# Covering a greasy groove edged with charge: a minibinder for a DUF4041 domain

The surface this binder covers is a patch of helices with a split character. Its middle is greasy, lined with leucine, valine, methionine and phenylalanine. Around that lie charged side chains, with arginines and acids often close together. A binder has to bury the grease without setting like charges against each other.

The target is a DUF4041 domain-containing protein from Mycobacteriaceae, and the binder is a minibinder of 67 residues. Nothing described here has been made or assayed: the structures are computed, and so is every effect on binding.

Target sequence: MDGWYYTPGWGALGTITVAVIAVLFNLRSNRRTLRLSGEQFTKSQSHAQAVLDTSIAQFERVREEARLDKLRIEIIGLINALAERTVKLDKAIGQIDEVVEGIARAEEDLDYRFDRVDKAMRAIMAAEYWGVYNQISGHAFAIRLLTKDEELLALLNQLQPIIAEERTHYEGVVMVRQLRRRREDERLRASLLDDEVRRLTKQLTSYALVNLRNHTTSE

Starting binder sequence: DDTLDLEGLSDDEKEKKIIKKAKKTFKKHYGKEFPSDDDDDDDIDINTEDGRYLLMWIDFLKYVFLR

Predicted complex (target, then binder):
């Protein structure tokens, strides 16, 4: 009756101890009787082993299912963060344009206005864009902790340098919005980086659909 | 020097004056030199932070002195 309400950590130990004692006692009895008792001992030990094996298998199944659930969540989170990064950048650029125009018209010293512009631009990028980059990095790290799948890790190994380069590029482009002569080259570079991110996002989505999809039909 | 006389100038002449002012202002505030103090932005390297700040000065001065 003592193990009926689960004392944490002691119930399982008590069960195992009783099973071991019963097996040892049964073995001693068999040595003093006919060989027919040997089959009973083997069956008792086999039952105890089967119970232990089933418990281990069930525990491992629960752990694996939890790992896969967490992996799905992190991959979906990564895909969503990648999709949101362009929206957040567009918002940051719009906020910067409004702030710069307002500061430029202020009745203040020119050098002071420029310092306010520099600080405002950096603050807006930190609030809007770097947050998304931190989310991307966080999801990628969590995925690396949850799996050893070489295909998925190879996708992350391609993605993270591209995202880092894109962040650096957009910090420069945001600061330089109006240069006619160089704008085409900067737009081309940004487009190439965005194309690579979109390609990798599609590969992440395809990976999840093939490898992590929950089946909805019994077949 | 918070003023720039742009009266009577074409749009191209206004831009060149702004670029030249930005280069002088950048040299004054950051102690950095560019290949020339001229009115041309072709020698500004977008891949450096100094070049980006100079280009940011040019853009900001356009907001201040142009409509």
């Amino acid at each position: 009756m003592d193990g009926w309400y689960y004392t944490p950590g002691w119930g399982a130990l008590g069960t195992i101890t009783v099973a071991v004692i019963a097996v040892l006692f049964n073995l001693r009895s068999n040595r003093r009787t006919l060989r027919l008792s040997g089959e009973q001992f083997t069956k008792s030990q086999s039952h105890a082993q089967a119970v232990l094996d089933t418990s281990i298998a069930q525990f491992e199944r629960v752990r694996e299912e939890a790992r896969l659930d967490k992996l799905r969540i992190e991959i979906i989170g990564l895909i969503n963060a990648l999709a949101e990064r362009t929206v957040k950048l567009d918002k940051a650029i719009g906020q910067i344009d409004e702030v710069v125009e307002g500061i430029a018209r202020a009745e203040e010293d020119l050098d002071y206005r420029f310092d306010r512009v520099d600080k405002a631009m950096r603050a807006i990028m930190a609030a809007e864009y770097w947050g998304v980059y931190n989310q991307i990095s966080g999801h990628a790290f969590a995925i690396r902790l949850l799996t050893k799948d070489e295909e998925l890790l190879a996708l992350l190994n391609q993605l993270q340098p591209i995202i880092a380069e894109e962040r650096t590029h957009y910090e420069g482009v945001v600061m330089v919005r109006q240069l006619r002569r160089r704008r085409e080259d900067e737009r081309l570079r940004a487009s190439l980086l965005d194309d690579e991110v979109r390609r990798l996002t599609k590969q992440l989505t395809s990976y999840a659909l093939v490898n992590l999809r929950n089946h909805t039909t019994s077949e | 020097d918070d003023t720039l006389d742009l009266e009577g100038l074409s749009d191209d002449e206004k831009e060149k004056k702004i670029i030249k002012k930005a280069k002088k202002t950048f040299k004054k505030h950051y102690g950095k030199e560019f290949p020339s103090d001229d009115d041309d932005d072709d020698d500004i390297d977008i891949n450096t932070e100094d070049g980006r700040y100079l280009l940011m000065w040019i853009d900001f001065l356009k907001y201040v002195f142009l409509r």

On the target, Leu110, Phe114, Val117 and Met175 form much of the greasy middle. Asp111, Asp118, Arg122, Arg177, Arg182 and Glu186 supply nearby charge. The binder meets this surface mainly with its second helix, helped by the first helix and a long loop. Each design below was compared with the running best, which at first was the starting binder.

## The N-terminal loop and the middle of helix 2

The first design combined D2L, in the N-terminal loop, with W57Y, on helix 2. Our model suggested that the pair did not affect recognition of the target, so the starting binder stayed the running best. Asp2 had packed on the target's Leu110 and hydrogen-bonded to its backbone, but it also sat near Asp109, another acid. Leu2 removed that like-charge contact and kept only a faint touch on Leu110. Tyr57 still packed on Phe114, as Trp57 had, and gained a hydrogen bond to Asp111. These gains and losses may roughly cancel.

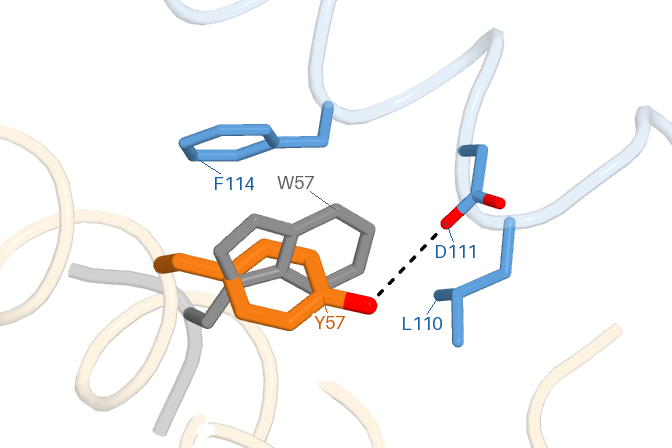
W57Y beside the target's Leu110, Asp111 and Phe114, with the old side chain in gray, the new one in orange and the target in blue. These views use one predicted model apiece and draw its polar contacts as dashes; the text follows the consensus of the predictions, so the two can differ.

The next design carried D41Q in the long loop, with M56Y and V64Y on helix 2. It likely ranked far below the running best as a binder, and was set aside. Met56 had packed on Phe114, Val117, Asp118, Met121 and Met175, and Val64 on Ala104 and Leu110, while Asp41 only grazed Arg182. The new pose was too uncertain to show what replaced those contacts. Bulky tyrosines may fit poorly where slimmer side chains had packed, but the three substitutions cannot be separated.

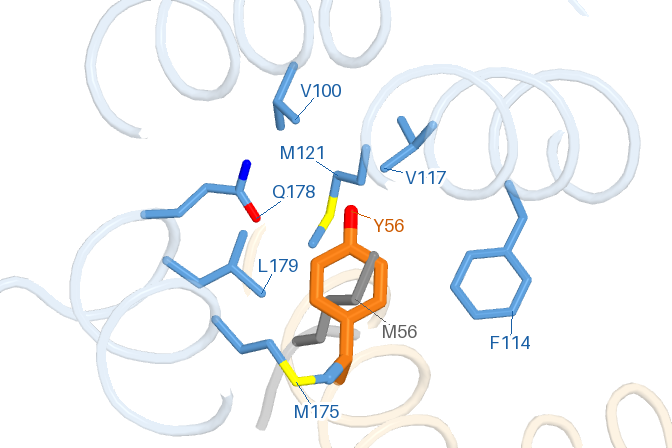
M56Y near the target's Val100, Phe114, Val117, Met121, Met175, Gln178 and Leu179.

## Helix 1 at Asp111

H29Y was a single substitution on helix 1. With it, binding to the target dropped, per the model, and His29 was kept. His29 had rested against the target's Asp111. The model did not place the new complex reliably, so the contacts of Tyr29 are unknown. One possible reason is charge: histidine can carry a positive charge that suits an acid, and tyrosine cannot.

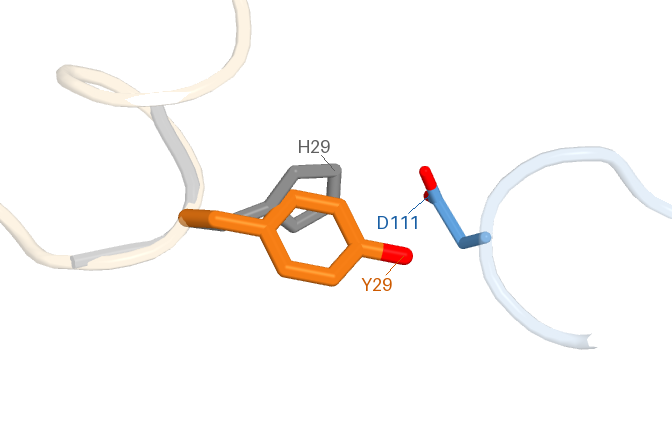
H29Y laid onto the earlier design's pose, beside the target's Asp111.

## The greasy face of helix 2

Another design joined K21H on helix 1 to L55T and F60Y on helix 2. Applied to this binder, the set was predicted to be strongly detrimental to binding the target, and it was dropped. Leu55 had packed on Val176 and Leu179. Phe60 had sat among Ala104, Leu110, Arg113, Phe114 and Val117, while Lys21 made only slight contact with Leu110. No trustworthy pose emerged for the new side chains. Threonine is smaller and more polar than leucine, so it may have covered the greasy surface less well, though the blame could lie with any of the three.

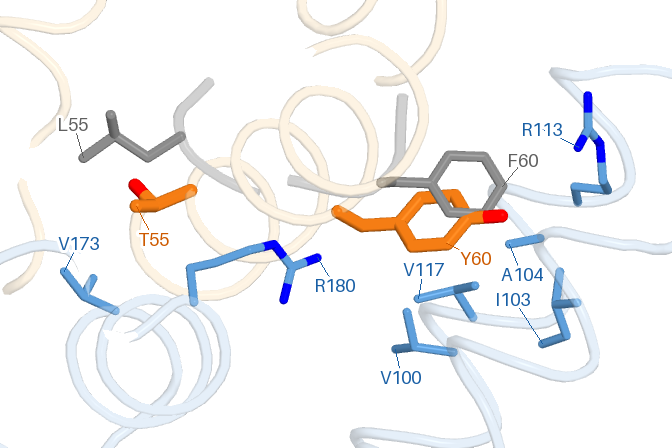
F60Y and L55T near the target's Val100, Ile103, Ala104, Arg113, Val117, Val173 and Arg180.

L55I, M56Y and F65N, all on helix 2, came next. Our model suggested that together they severely hindered recognition of the target, and the running best stayed unchanged. Leu55 and Met56 had both packed against the target's greasy surface, whereas Phe65 had no steady contact with it. Again the predicted pose was too unsure to read. The bulk of tyrosine at position 56 is a plausible problem, but this design does not isolate it.

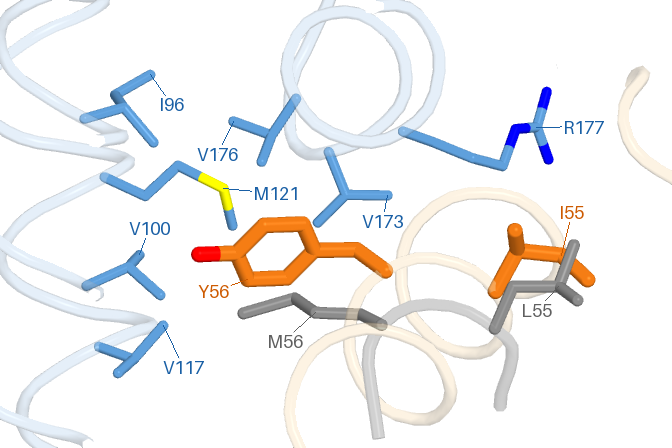
M56Y and L55I near the target's Ile96, Val100, Val117, Met121, Val173, Val176 and Arg177.

## Helix 1 beside Leu110

T25Q changed one residue on helix 1. With it, the binder likely ranked above the running best, so Gln25 was carried forward. Thr25 had only brushed Asp111. The longer Gln25 packed on the target's Leu110, and the neighboring His29 gained a hydrogen bond to Asp115. Glutamine's extra reach may explain the predicted gain.

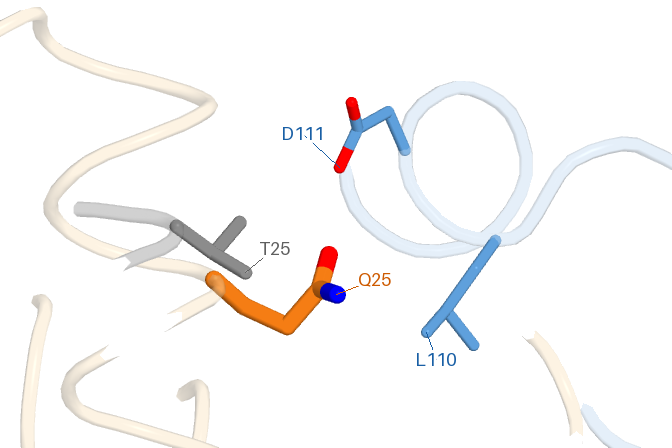
T25Q beside the target's Leu110 and Asp111.

The following design added K28A on helix 1 and L55F and D59N on helix 2. Binding to the target dropped, per the model, and none of the three was kept. Lys28 had formed a salt bridge with the target's Asp111, which Ala28 could not replace. Phe55 packed on Val176, where Leu55 had made only a light contact with Arg183. Asn59 gave up a salt bridge with Arg177 but packed on Val176 and Leu179. The whole pose also shifted, and Gln25 and His29 lost their recent contacts. Losing the lysine's charge next to an acid may have hurt, though the shift makes any single cause hard to pick out.

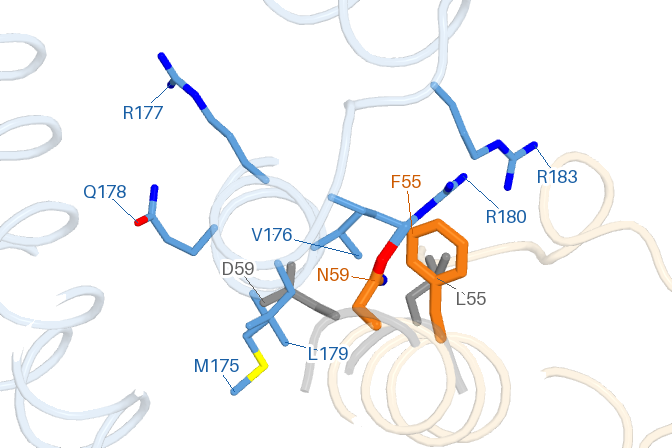
D59N and L55F near the target's Met175, Val176, Arg177, Gln178, Leu179, Arg180 and Arg183.

## The long loop and the Gln178–Leu179 edge

D41L in the long loop was then joined with D59N and K62Y on helix 2. Applied to this binder, the trio was predicted to be beneficial for binding the target, and all three were carried forward. Leu41 packed on Leu179, and its backbone hydrogen bond moved from Arg183 to Arg182. The Asn59 side chain replaced a salt bridge with Arg177 by hydrogen bonds to the backbone of Met175, Arg177 and Gln178. Tyr62 packed on Gln178 and Leu179, where Lys62 had made no steady contact. The contacts of Gln25 and His29 were lost again, so they are not essential to this ranking. The added greasy and aromatic surface is a likely contributor, but the credit is shared.

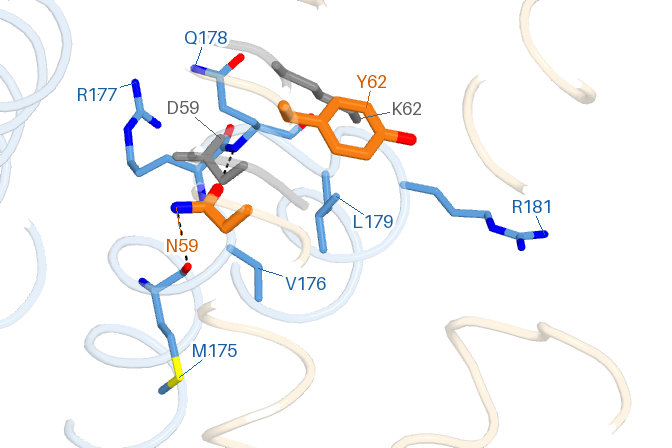
D59N and K62Y near the target's Met175, Val176, Arg177, Gln178, Leu179 and Arg181.

## Helix 2 between Asp118 and Leu110

M56Q and V64F were tried together on helix 2. Our model suggested that the pair severely hindered recognition of the target, so Met56 and Val64 stayed. Gln56 kept its packing on Phe114 and Met175 and gained a hydrogen bond to Asp118. Phe64 kept Ala104 and Leu110 and also reached Arg113. Arg52 lost its packing on Met175, but the listed contacts do not explain so large a drop.

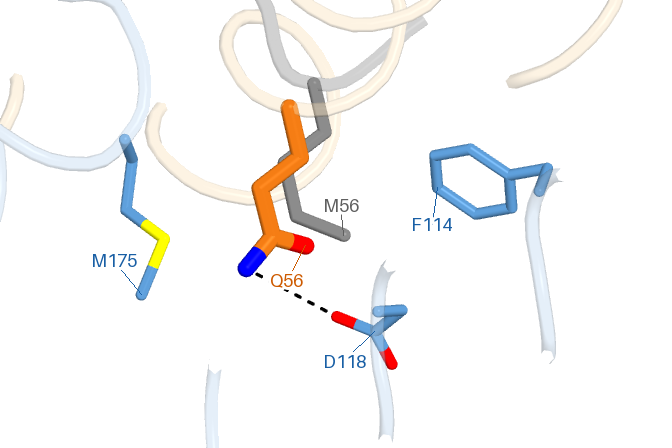
M56Q beside the target's Phe114, Asp118 and Met175.

Y62L and Y63N changed neighboring residues on the same helix. With both, the binder likely ranked below the running best, and the tyrosines remained. Leu62 held Leu179 but lost Gln178. Asn63 still packed on Val100 but lost a hydrogen bond to Asp97 and contact with Gln178. Nearby, Tyr53 gained a hydrogen bond to Arg122 but no longer packed on Phe114. Leucine's smaller side chain may simply cover less of this edge than tyrosine did.

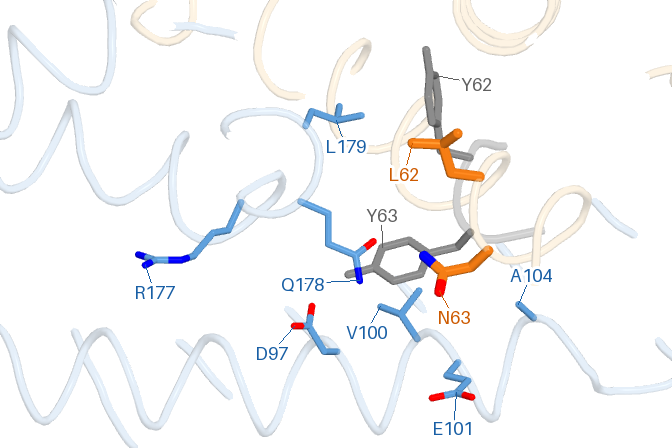
Y63N and Y62L near the target's Asp97, Val100, Glu101, Ala104, Arg177, Gln178 and Leu179.

M56K and Y63S, also on helix 2, were tested as a pair. Binding to the target rose, per the model, and both substitutions joined the running best. Lys56 still packed on Phe114 and Met175 and added a salt bridge with Asp118, despite sitting near the like-charged Arg122. Ser63 kept only light contacts and gave up the hydrogen bond to Asp97. In the loop, Leu41 and Ile46 gained packing on Arg182 and Glu186. Opposite charge at Asp118 is a plausible source of the gain, though the pair was not split.

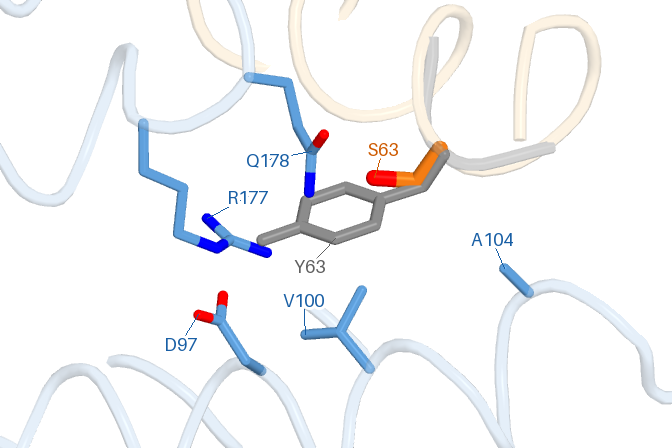
Y63S near the target's Asp97, Val100, Ala104, Arg177 and Gln178.

## The loop strand at Arg182 and Glu186

I44L and I46E both fell in the long loop. Applied to this binder, they were predicted to be detrimental to binding the target, and both isoleucines were kept. Ile44 had held Arg182 through a backbone hydrogen bond, which Leu44 lost. Ile46 had packed on Gly172, Met175 and Glu186. Glu46 made a salt bridge with Arg182, but it also brought a second negative charge close to Glu186. That repulsion, along with the lost greasy packing, may outweigh the new salt bridge.

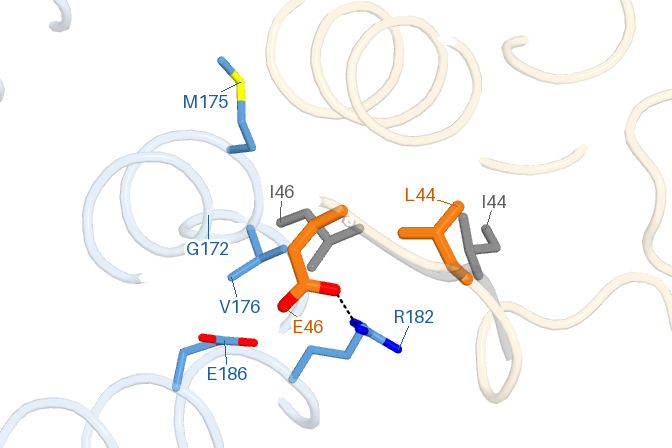
I46E and I44L near the target's Gly172, Met175, Val176, Arg182 and Glu186.

## Position 60 and its neighbors

F60Y was a single substitution on helix 2. Our model suggested that it hindered recognition of the target, and Phe60 stayed. Tyr60 kept the packing on Leu110, Arg113, Phe114 and Val117, and its side chain added a hydrogen bond to the backbone of Leu110. On contacts alone it looks no worse, so the reason for the drop remains unclear.

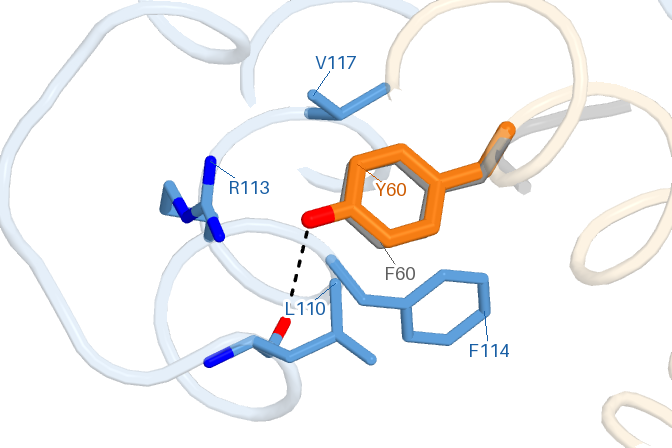
F60Y among the target's Leu110, Arg113, Phe114 and Val117.

I44F in the loop was paired with L55T on helix 2. With them, the binder likely ranked below the running best, and neither was kept. Phe44 preserved the backbone hydrogen bond to Arg182. Thr55 packed on Met175 and Val176 but lost the Arg182 contact that Leu55 had made. Elsewhere, Asp2 came away from Leu110, while Arg52 gained a salt bridge with Glu171. The smaller, more polar threonine may be a weaker cover for this greasy patch.

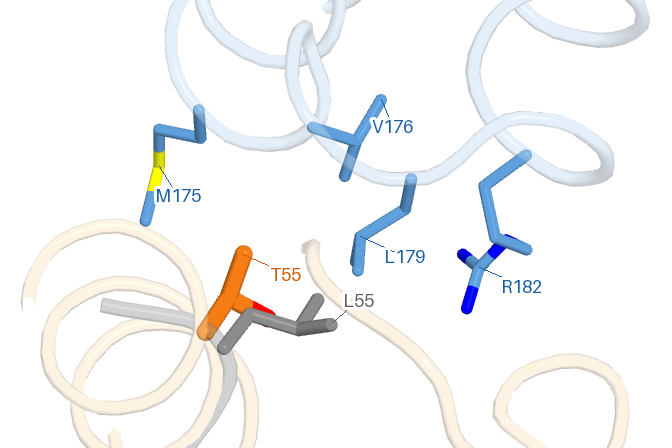
L55T near the target's Met175, Val176, Leu179 and Arg182.

F60H was another single substitution at position 60. Binding to the target held steady, per the model, so the running best kept its phenylalanine. His60 still packed on Arg113 and Phe114 and hydrogen-bonded to the backbone of Leu110 and Phe114, but it lost packing on Leu110 and Val117. The new polar contacts may offset the lost greasy ones.

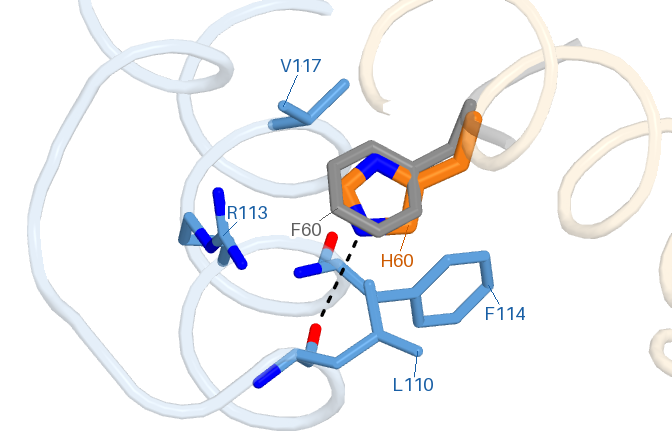
F60H among the target's Leu110, Arg113, Phe114 and Val117.

## The best design and what this target wants

The best design overall carried T25Q, D41L, M56K, D59N, K62Y and Y63S. It was predicted to bind far better than the starting binder.

Best binder sequence: DDTLDLEGLSDDEKEKKIIKKAKKQFKKHYGKEFPSDDDDLDDIDINTEDGRYLLKWINFLYSVFLR

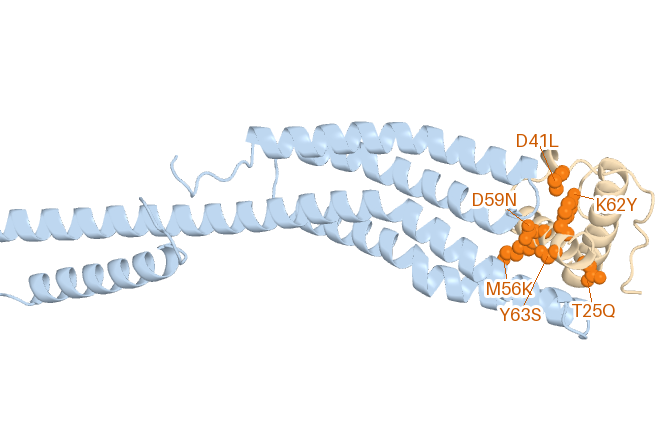
The whole final complex, with the target in pale blue, the binder in pale orange and the side chains that differ from the start as orange spheres.

The predictions favor a greasy helix 2 with polar groups only where the target can answer them. Position 60 wants a ring against Leu110 and Phe114: phenylalanine and histidine ranked alike, while tyrosine ranked lower. Position 55 is best left as leucine, since every design that replaced it with threonine, isoleucine or phenylalanine fell, though always alongside other changes. Valine at 64 is the safer choice, because both designs with a larger aromatic there dropped sharply, again in company.

Position 56 suits a long, flexible side chain, and lysine can pair with Asp118. Tyrosine there appeared only in designs that fell far. At the Gln178–Leu179 edge, Tyr62 offers broad packing and Asn59 can bond to the target's backbone, although Asn59 also featured in a design that lost ground.

On helix 1, a positive charge at position 28 suits Asp111, and histidine at 29 was preferred to tyrosine. In the loop, leucine at 41 and isoleucines at 44 and 46 fit the model best. Avoid an acid at 46, where Glu186 is close, and avoid trading greasy contacts for polar ones by default: a new hydrogen bond or salt bridge did not reliably bring a better predicted binder.